# Nanobody variants against a DUF370 domain-containing protein

The target was a DUF370 domain-containing protein from a Clostridiaceae bacterium.

Target sequence: MDNTIFIRIGDSSVISLQRLIAIVDANSAPIRRMIQEARDRGTLIDTTYGKKTEAVLIMDSDHIILSSRDINQLNKTIDEAIKNKEEE

Starting nanobody (VHH), numbered sequentially along the chain: QVQLQESGGGLVQPGGSLRLSCAASGFTFSFYAMNWVRQAPGEGREWVSSIGQGEGRTYYADSVKGRFTIARDNVKNTLYLLMDSLKSDDTAVYYCARVPFLTIGEIEYFQSWGQGTQVTVSS

Structure prediction before any mutation:
Amino acid sequence: MDNTIFIRIGDSSVISLQRLIAIVDANSAPIRRMIQEARDRGTLIDTTYGKKTEAVLIMDSDHIILSSRDINQLNKTIDEAIKNKEEE
Amino acid sequence: QVQLQESGGGLVQPGGSLRLSCAASGFTFSFYAMNWVRQAPGEGREWVSSIGQGEGRTYYADSVKGRFTIARDNVKNTLYLLMDSLKSDDTAVYYCARVPFLTIGEIEYFQSWGQGTQVTVSS
């Protein structure tokens, strides 16, 4: 049985929930520092395509992903994915 | 229906310990991140601790770090908060809350809430 849950985080971007550690709001000084450090290390994945960054997804590989979807939108997508999996 | 029911609160002296429980039903418990939030008399809600999906990572507010431990039992569908070295400032109603994915410190995104259990720390 496949227990992997995938969520769409942008037009072309899909991630596995099993690899996602946390979602944080992008609008704080500590998070801006984290983004810059990830950029410097080459561990930043930007899926905003020029749109405003609303959330940061922290991955188990020490990569972070920038999202133009905010935490409410991401949580709604995740909840829908979980509910669809429960119905299987 | 999603249901969360807290228990284990009570009156305790400073320096004492309590274990709070939150029984969950109506959803697949292990798929959701779980959180503890407290509200002191006359104050707003304050995030206390979170635990990620599955056997996920744990996170704590600075005010409770080192004294409180969050844990989950995915077989019994129960969330716990082990509180040690309690202080008068810990007096509050404690709520458990569900969120589809771990969101540290951002209680506005929490979806489902229990009714709360009162913890009173008094000499």

Every structure and every verdict on binding here came from computed predictions, and none was measured.

## 1. T103M

The small, polar T103 in the binder's CDR3 became a longer, hydrophobic methionine. The starting design could not be placed reliably on the target, so the threonine's contacts were unknown. The variant was predicted to lose affinity. Its placement was also uncertain, leaving no structural explanation, and the start remained the working design.

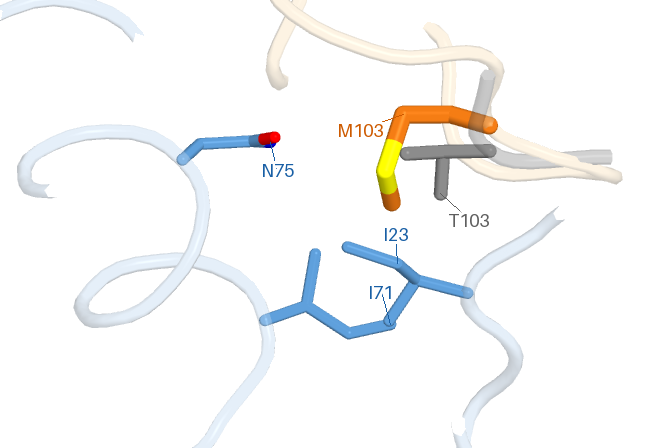
T103M with target I23, I71 and N75, showing the old side chain in gray, the new one in orange and target residues in blue. In every panel, a dashed line is a polar contact in that particular model; the description keeps to bonds found in a majority of the models.

## 2. R98H, I104S, Y109L

These CDR3 substitutions removed most of a positive charge, made an isoleucine small and polar, and exchanged an aromatic ring for leucine. None of the old residues had known partners. This variant came out as a weaker predicted binder and was dropped. It had no dependable binding mode, and the loss could not be assigned to any one substitution.

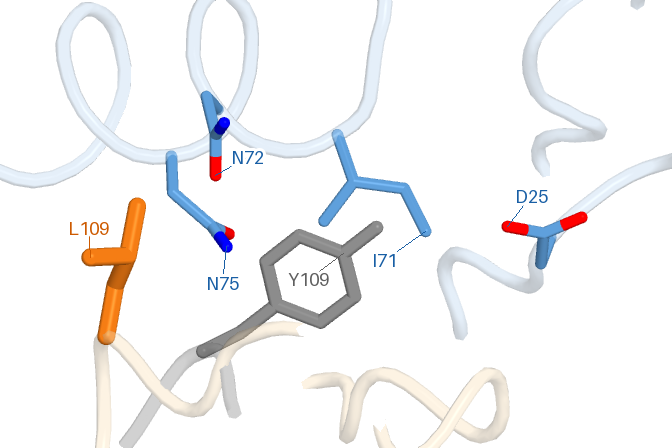
Y109L with target D25, I71, N72 and N75.

## 3. L102G

L102 in CDR3, whose contacts were undefined, lost its side chain altogether. Modelling L102G suggested poorer binding, so leucine stayed. No trustworthy complex emerged, but glycine both removes hydrophobic surface and loosens the backbone, and either might have been costly in this loop.

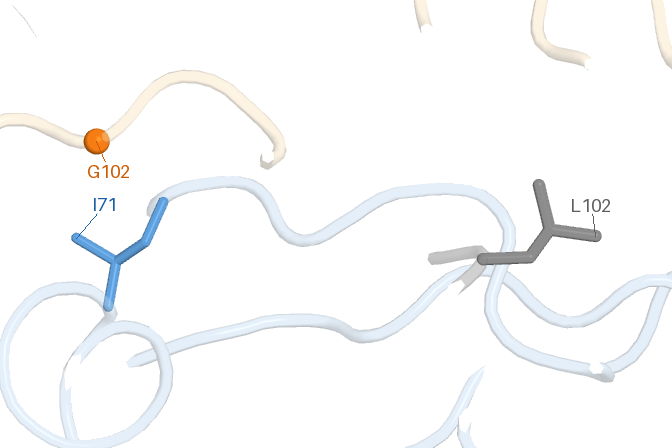
L102G with target I71, the old binder overlaid on the new pose.

## 4. F31I, R98N, Q111N

F31 in CDR1 became a branched aliphatic residue, while R98 and Q111 in CDR3 both shortened to asparagine. What the three had touched was unknown. The variant was expected to lose affinity relative to the working design and was set aside. Its position on the target was too uncertain to show whether the missing ring, charge or reach mattered.

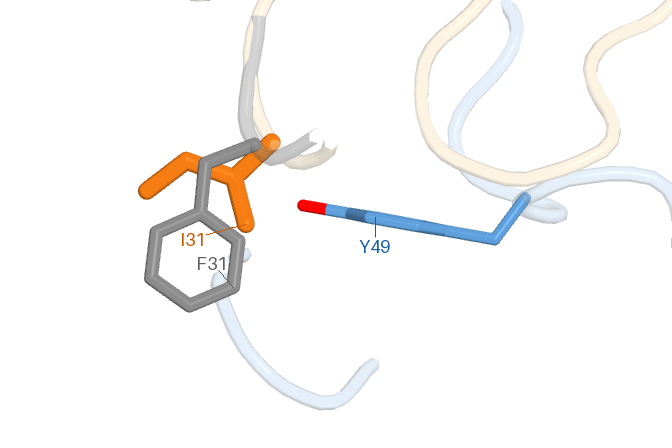
F31I with target Y49, the old binder overlaid on the new pose.

## 5. T103A

CDR3 residue T103, still without assigned contacts, was trimmed to alanine. The result was weaker predicted binding, again with no settled placement, and threonine was kept. Since a larger and a smaller replacement had both fared worse, its hydroxyl or branched shape may have helped organize the loop.

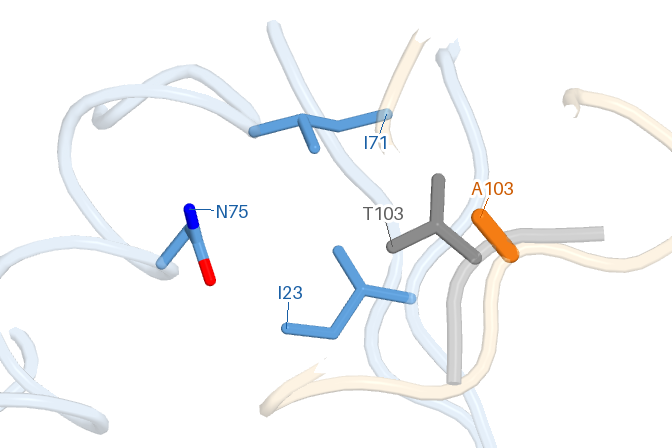
T103A with target I23, I71 and N75.

## 6. V99Y, T103L, Y109M

Within CDR3, V99 gained a bulky ring, T103 became purely hydrophobic, and Y109 traded its ring for a flexible chain. Their earlier partners were undetermined. The prediction pointed to poorer binding, and the working design was unchanged. No reliable contacts explained this. It fitted a preference for threonine at 103, though either of the other substitutions could have contributed.

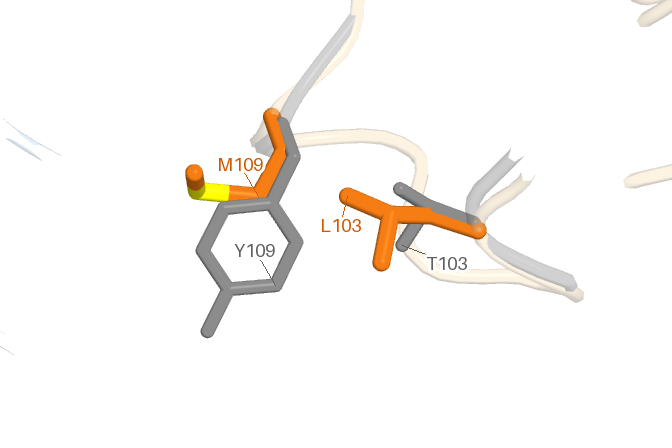
Y109M and T103L, the old binder overlaid on the new pose, with no target residue near enough to draw.

## 7. P100Y

P100 in CDR3, with no established contacts, became tyrosine. The variant was computed to lose affinity and was not kept. It could not be positioned with confidence either. Proline restricts the backbone, so the substitution may have relaxed a useful bend or added more bulk than the position could hold.

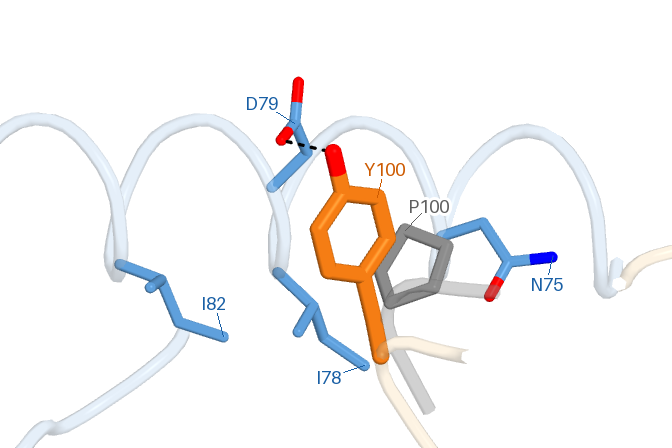
P100Y with target N75, I78, D79 and I82.

## 8. R98Y, F101V, Q111Y

Tyrosines replaced R98 and Q111 near the two ends of CDR3, and F101 between them shrank to valine. None had a defined place at the interface. In the model, this variant bound the target worse, and it was discarded. Without a credible complex or separate tests, the result counted against the combination only.

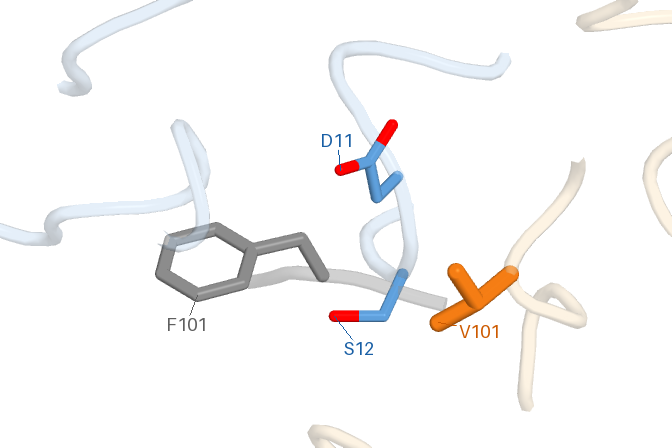
F101V with target D11 and S12, the old binder overlaid on the new pose.

## 9. Y109P

Y109 in CDR3, its partners unknown, became proline. Evaluating Y109P suggested poorer predicted binding, and tyrosine was retained. The new contacts were unresolved. Proline removes both the aromatic side chain and a backbone hydrogen-bond donor, so packing or loop shape could have suffered.

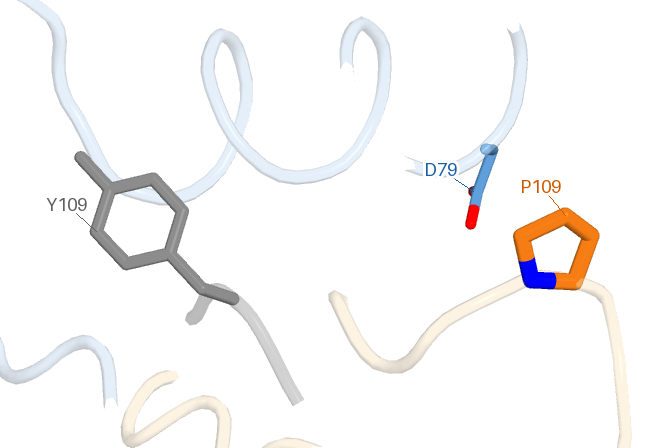
Y109P with target D79, the old binder overlaid on the new pose.

## 10. Y109H

The same CDR3 tyrosine was exchanged for histidine, a smaller and more polar ring. The variant was predicted to lose affinity and was left behind. Although it gave no firm binding geometry, the two single substitutions at 109 hinted that a larger, more hydrophobic ring suited this position.

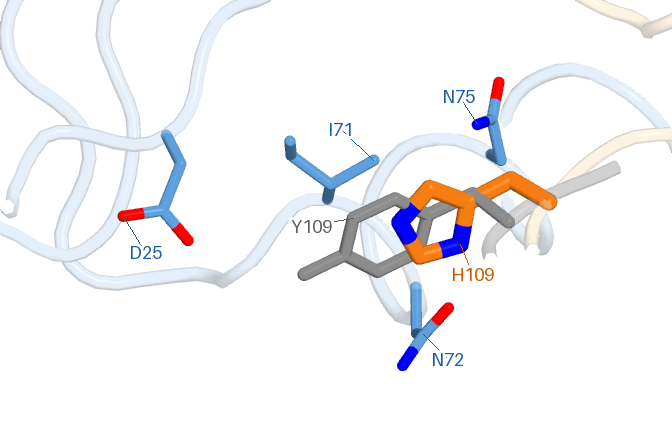
Y109H with target D25, I71, N72 and N75.

## 11. F27H, F31N, P100Y

Two CDR1 phenylalanines became polar residues, together with P100Y in CDR3. No contacts were known for the originals. The outcome was weaker computed binding, and none of the three was adopted. The variant's placement was unreliable. P100Y had already been unfavorable alone, so little could be inferred about the CDR1 changes.

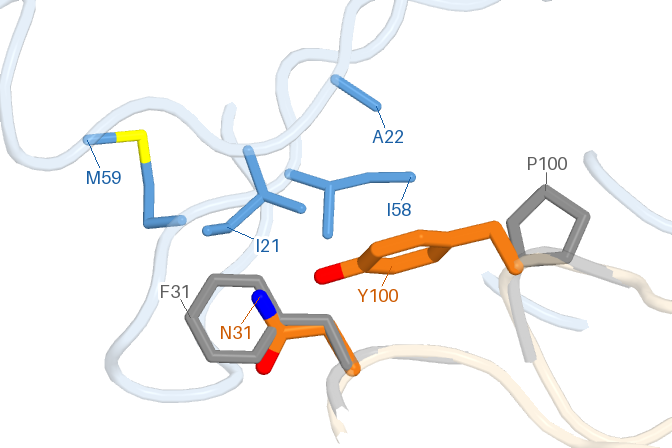
P100Y and F31N with target I21, A22, I58 and M59, the old binder overlaid on the new pose.

## 12. F101V, L102G, T103S

Three consecutive CDR3 residues, all without defined contacts, were made smaller. Modelling suggested poorer binding, so the start remained the working design. No dependable interface accounted for the loss. L102G, unfavorable by itself, might have been enough to cause it.

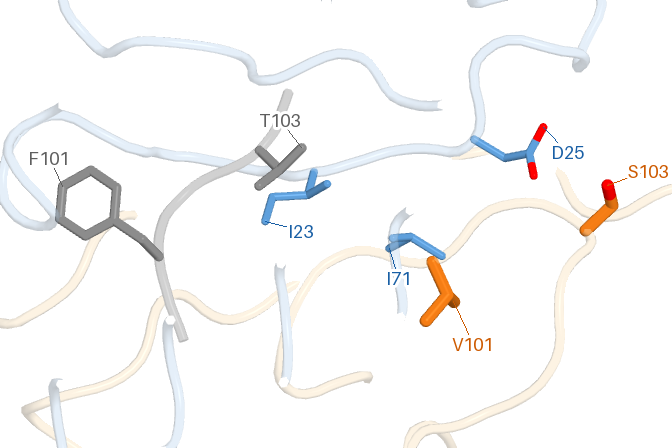
F101V and T103S with target I23, D25 and I71, the old binder overlaid on the new pose.

## 13. F27M, F31H, Y109D

F27 and F31 in CDR1 became methionine and histidine, and Y109 in CDR3 became a short, negatively charged aspartate. What these rings had touched was unknown. The variant was expected to lose affinity and was dropped. Its binding mode stayed unclear. Losing aromatic surface was a plausible cause, but no single position could be blamed.

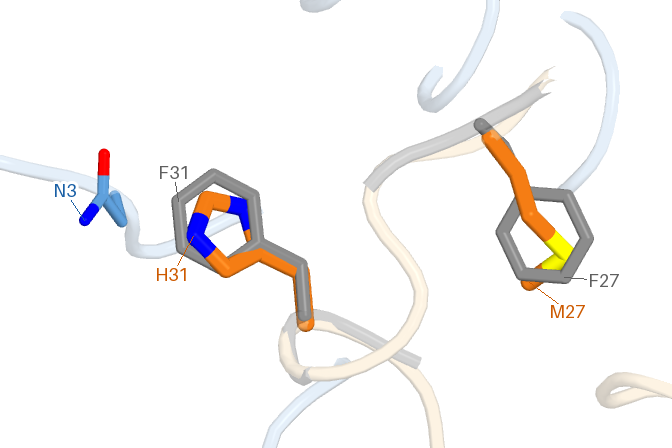
F31H and F27M with target N3, the old binder overlaid on the new pose.

## 14. I104L

I104 in CDR3, which had no assignable contacts, became its isomer leucine. This variant came out as a better predicted binder and became the working design.

The nanobody now had a well-defined position, with L104 resting against A22 and V24 on a target strand. Leucine keeps the hydrophobic volume of isoleucine but branches one carbon farther from the backbone. That shape probably fitted these small nonpolar side chains better, or let the loop settle more easily beside them.

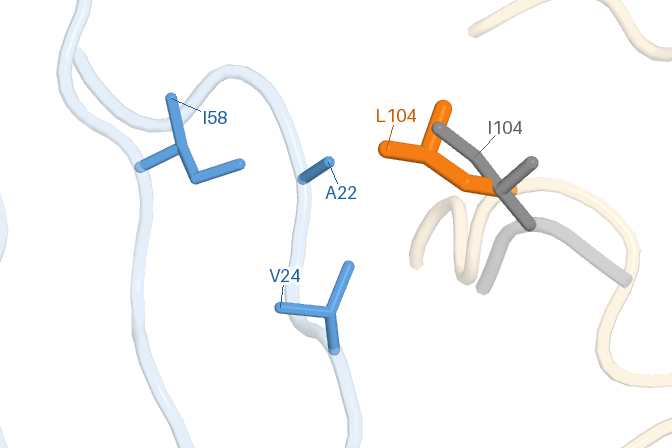
I104L with target A22, V24 and I58.

## 15. R57K, P100F, E106M

R57 in CDR2 became lysine, while P100 and E106 in CDR3 became phenylalanine and methionine. In the working design, R57 lay against target I21, P100 sat on the helical target residues N75, I78 and D79, and E106 hydrogen-bonded to the backbone of target D25. The prediction indicated far poorer binding, and the I104L design was kept.

The variant no longer had a reliable placement. Phenylalanine may have crowded the helix where compact proline had fitted, in line with P100Y, and methionine was unlikely to replace the glutamate's hydrogen bond. The three effects could not be separated.

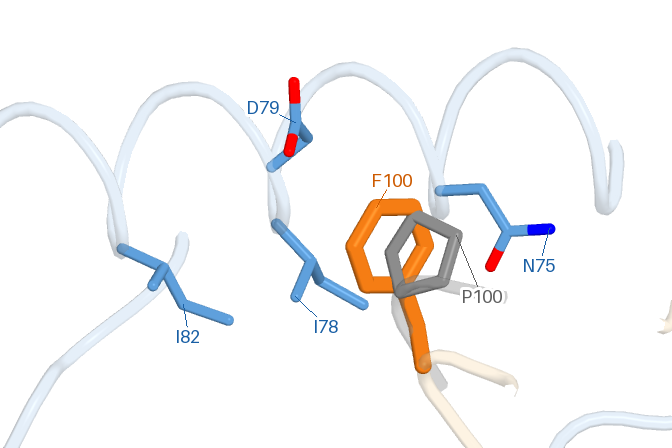
P100F with target N75, I78, D79 and I82.

## 16. R98D, F101Y, E106S

In CDR3, the charge at 98 was reversed, F101 gained a hydroxyl, and E106 shortened to serine. R98 had only grazed target D79, and E106 had bonded to the backbone of target D25. F101 had nestled among target L17, L20, I21, A22, I23 and I78, with a backbone hydrogen bond to target N75. The variant was predicted to lose a great deal of affinity and was rejected.

No new contacts could be trusted. A hydroxyl in a hydrophobic patch, an acid near target D79 and a serine too short to reach target D25 were all possible causes, none tested alone.

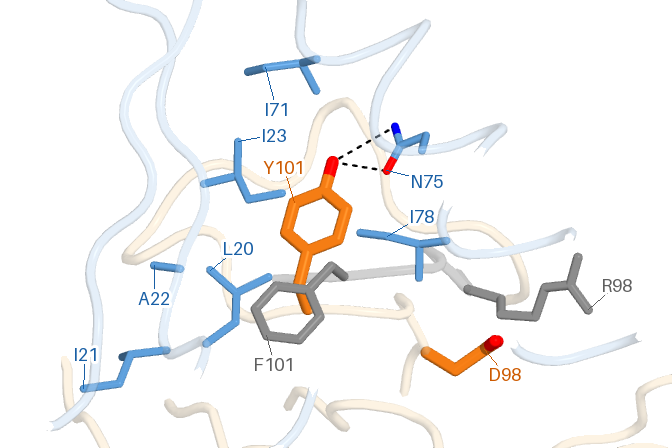
F101Y and R98D with target L20, I21, A22, I23, I71, N75 and I78.

## 17. V99W

V99 in CDR3, which had just brushed target N75, became tryptophan. Here the modelled binding was worse, and valine stayed. The complex again became uncertain. A light contact need not mean spare room, and the large indole may have disturbed the loop or pushed against the target helix.

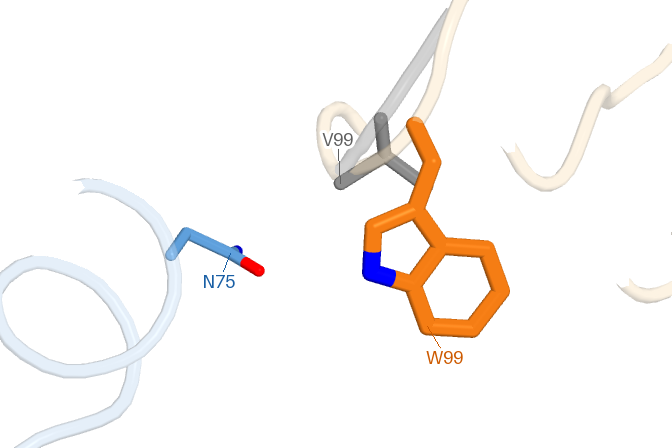
V99W with target N75, the variant overlaid on the earlier design's pose.

## 18. F31Y, F101V, Y109F

F31 in CDR1 gained a hydroxyl, while in CDR3 F101 shrank to valine and Y109 lost its hydroxyl. F31 had leaned on target I82, K85 and E86, and F101 had occupied the hydrophobic patch around target A22 and I78. Y109 had touched target I71 and N72 and hydrogen-bonded to target D25. Modelling suggested far better binding, and all three substitutions joined I104L in the working design.

Y31 kept target I82 but exchanged its other partners for the target loop residues N3 and I5. V101 retained target L20, A22, I23 and I78, giving up L17, I21 and the backbone bond to N75. F109 still lay against target I71 and N72, without the bond to D25. Elsewhere, binder Q53 gained a hydrogen bond to the backbone of target L20, while binder P100 lost target D79 and binder E106 lost its bond to target D25.

With so many contacts surrendered, the gain had no simple explanation. The smaller valine may have let the loops seat differently, but no substitution could be credited alone. F101V had also appeared in two unfavorable variants, so its companions or the presence of L104 probably mattered.

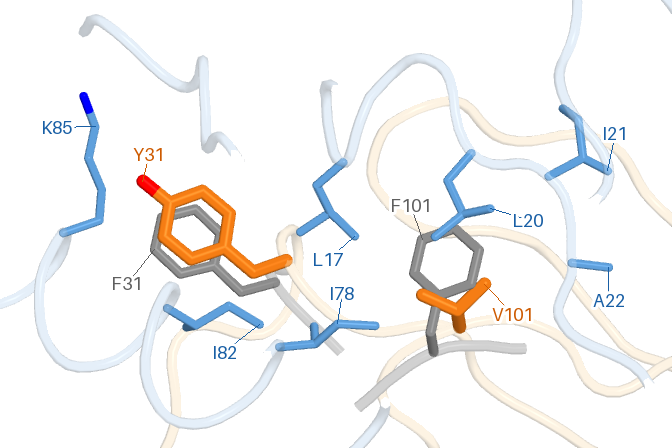
F101V and F31Y with target L17, L20, I21, A22, I78, I82 and K85.

## The resulting design

The best design overall was variant 18, carrying F31Y, F101V, I104L and Y109F. It had a confidently modelled interface and was predicted to bind far better than the start.

Final sequence: QVQLQESGGGLVQPGGSLRLSCAASGFTFSYYAMNWVRQAPGEGREWVSSIGQGEGRTYYADSVKGRFTIARDNVKNTLYLLMDSLKSDDTAVYYCARVPVLTLGEIEFFQSWGQGTQVTVSS

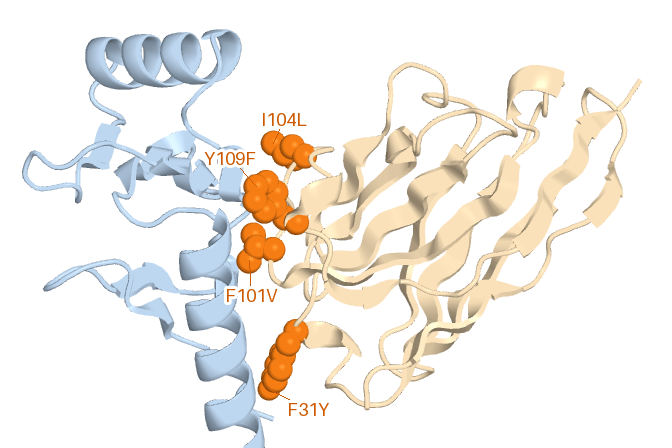
The whole final complex, with the target pale blue, the binder pale orange and the side chains that differ from the start as orange spheres.

## What the target wanted from a binder

The predictions favored a hydrophobic CDR3 spanning the target strand at I21 to V24 and the helical surface at I71 to I78. Compact P100 met the helix, and V101 bridged helix and strand. L102 touched target A22 and paired backbone to backbone with target I23. At binder position 104, leucine over isoleucine was the only gain isolated by a single substitution. At 109, a hydrophobic aromatic ring suited target I71 and N72, and the best design needed no hydroxyl there.

Aromatic and polar binder residues surrounded this core. Y31 and Y32 lay on target I82, and R57 on target I21. Hydrogen bonds linked Y32 and Q111 to target D79, T28 to target E86, and Q53 to the backbone of target L17 and L20.

The predictions disfavored large rings at binder positions 99 and 100, glycine at 102, proline or histidine at 109, and replacing T103, even though that threonine was not among the final contacts. Changes at F27, R57, R98, E106 and Q111 appeared only in unfavorable combinations, which gave weaker grounds for leaving them alone.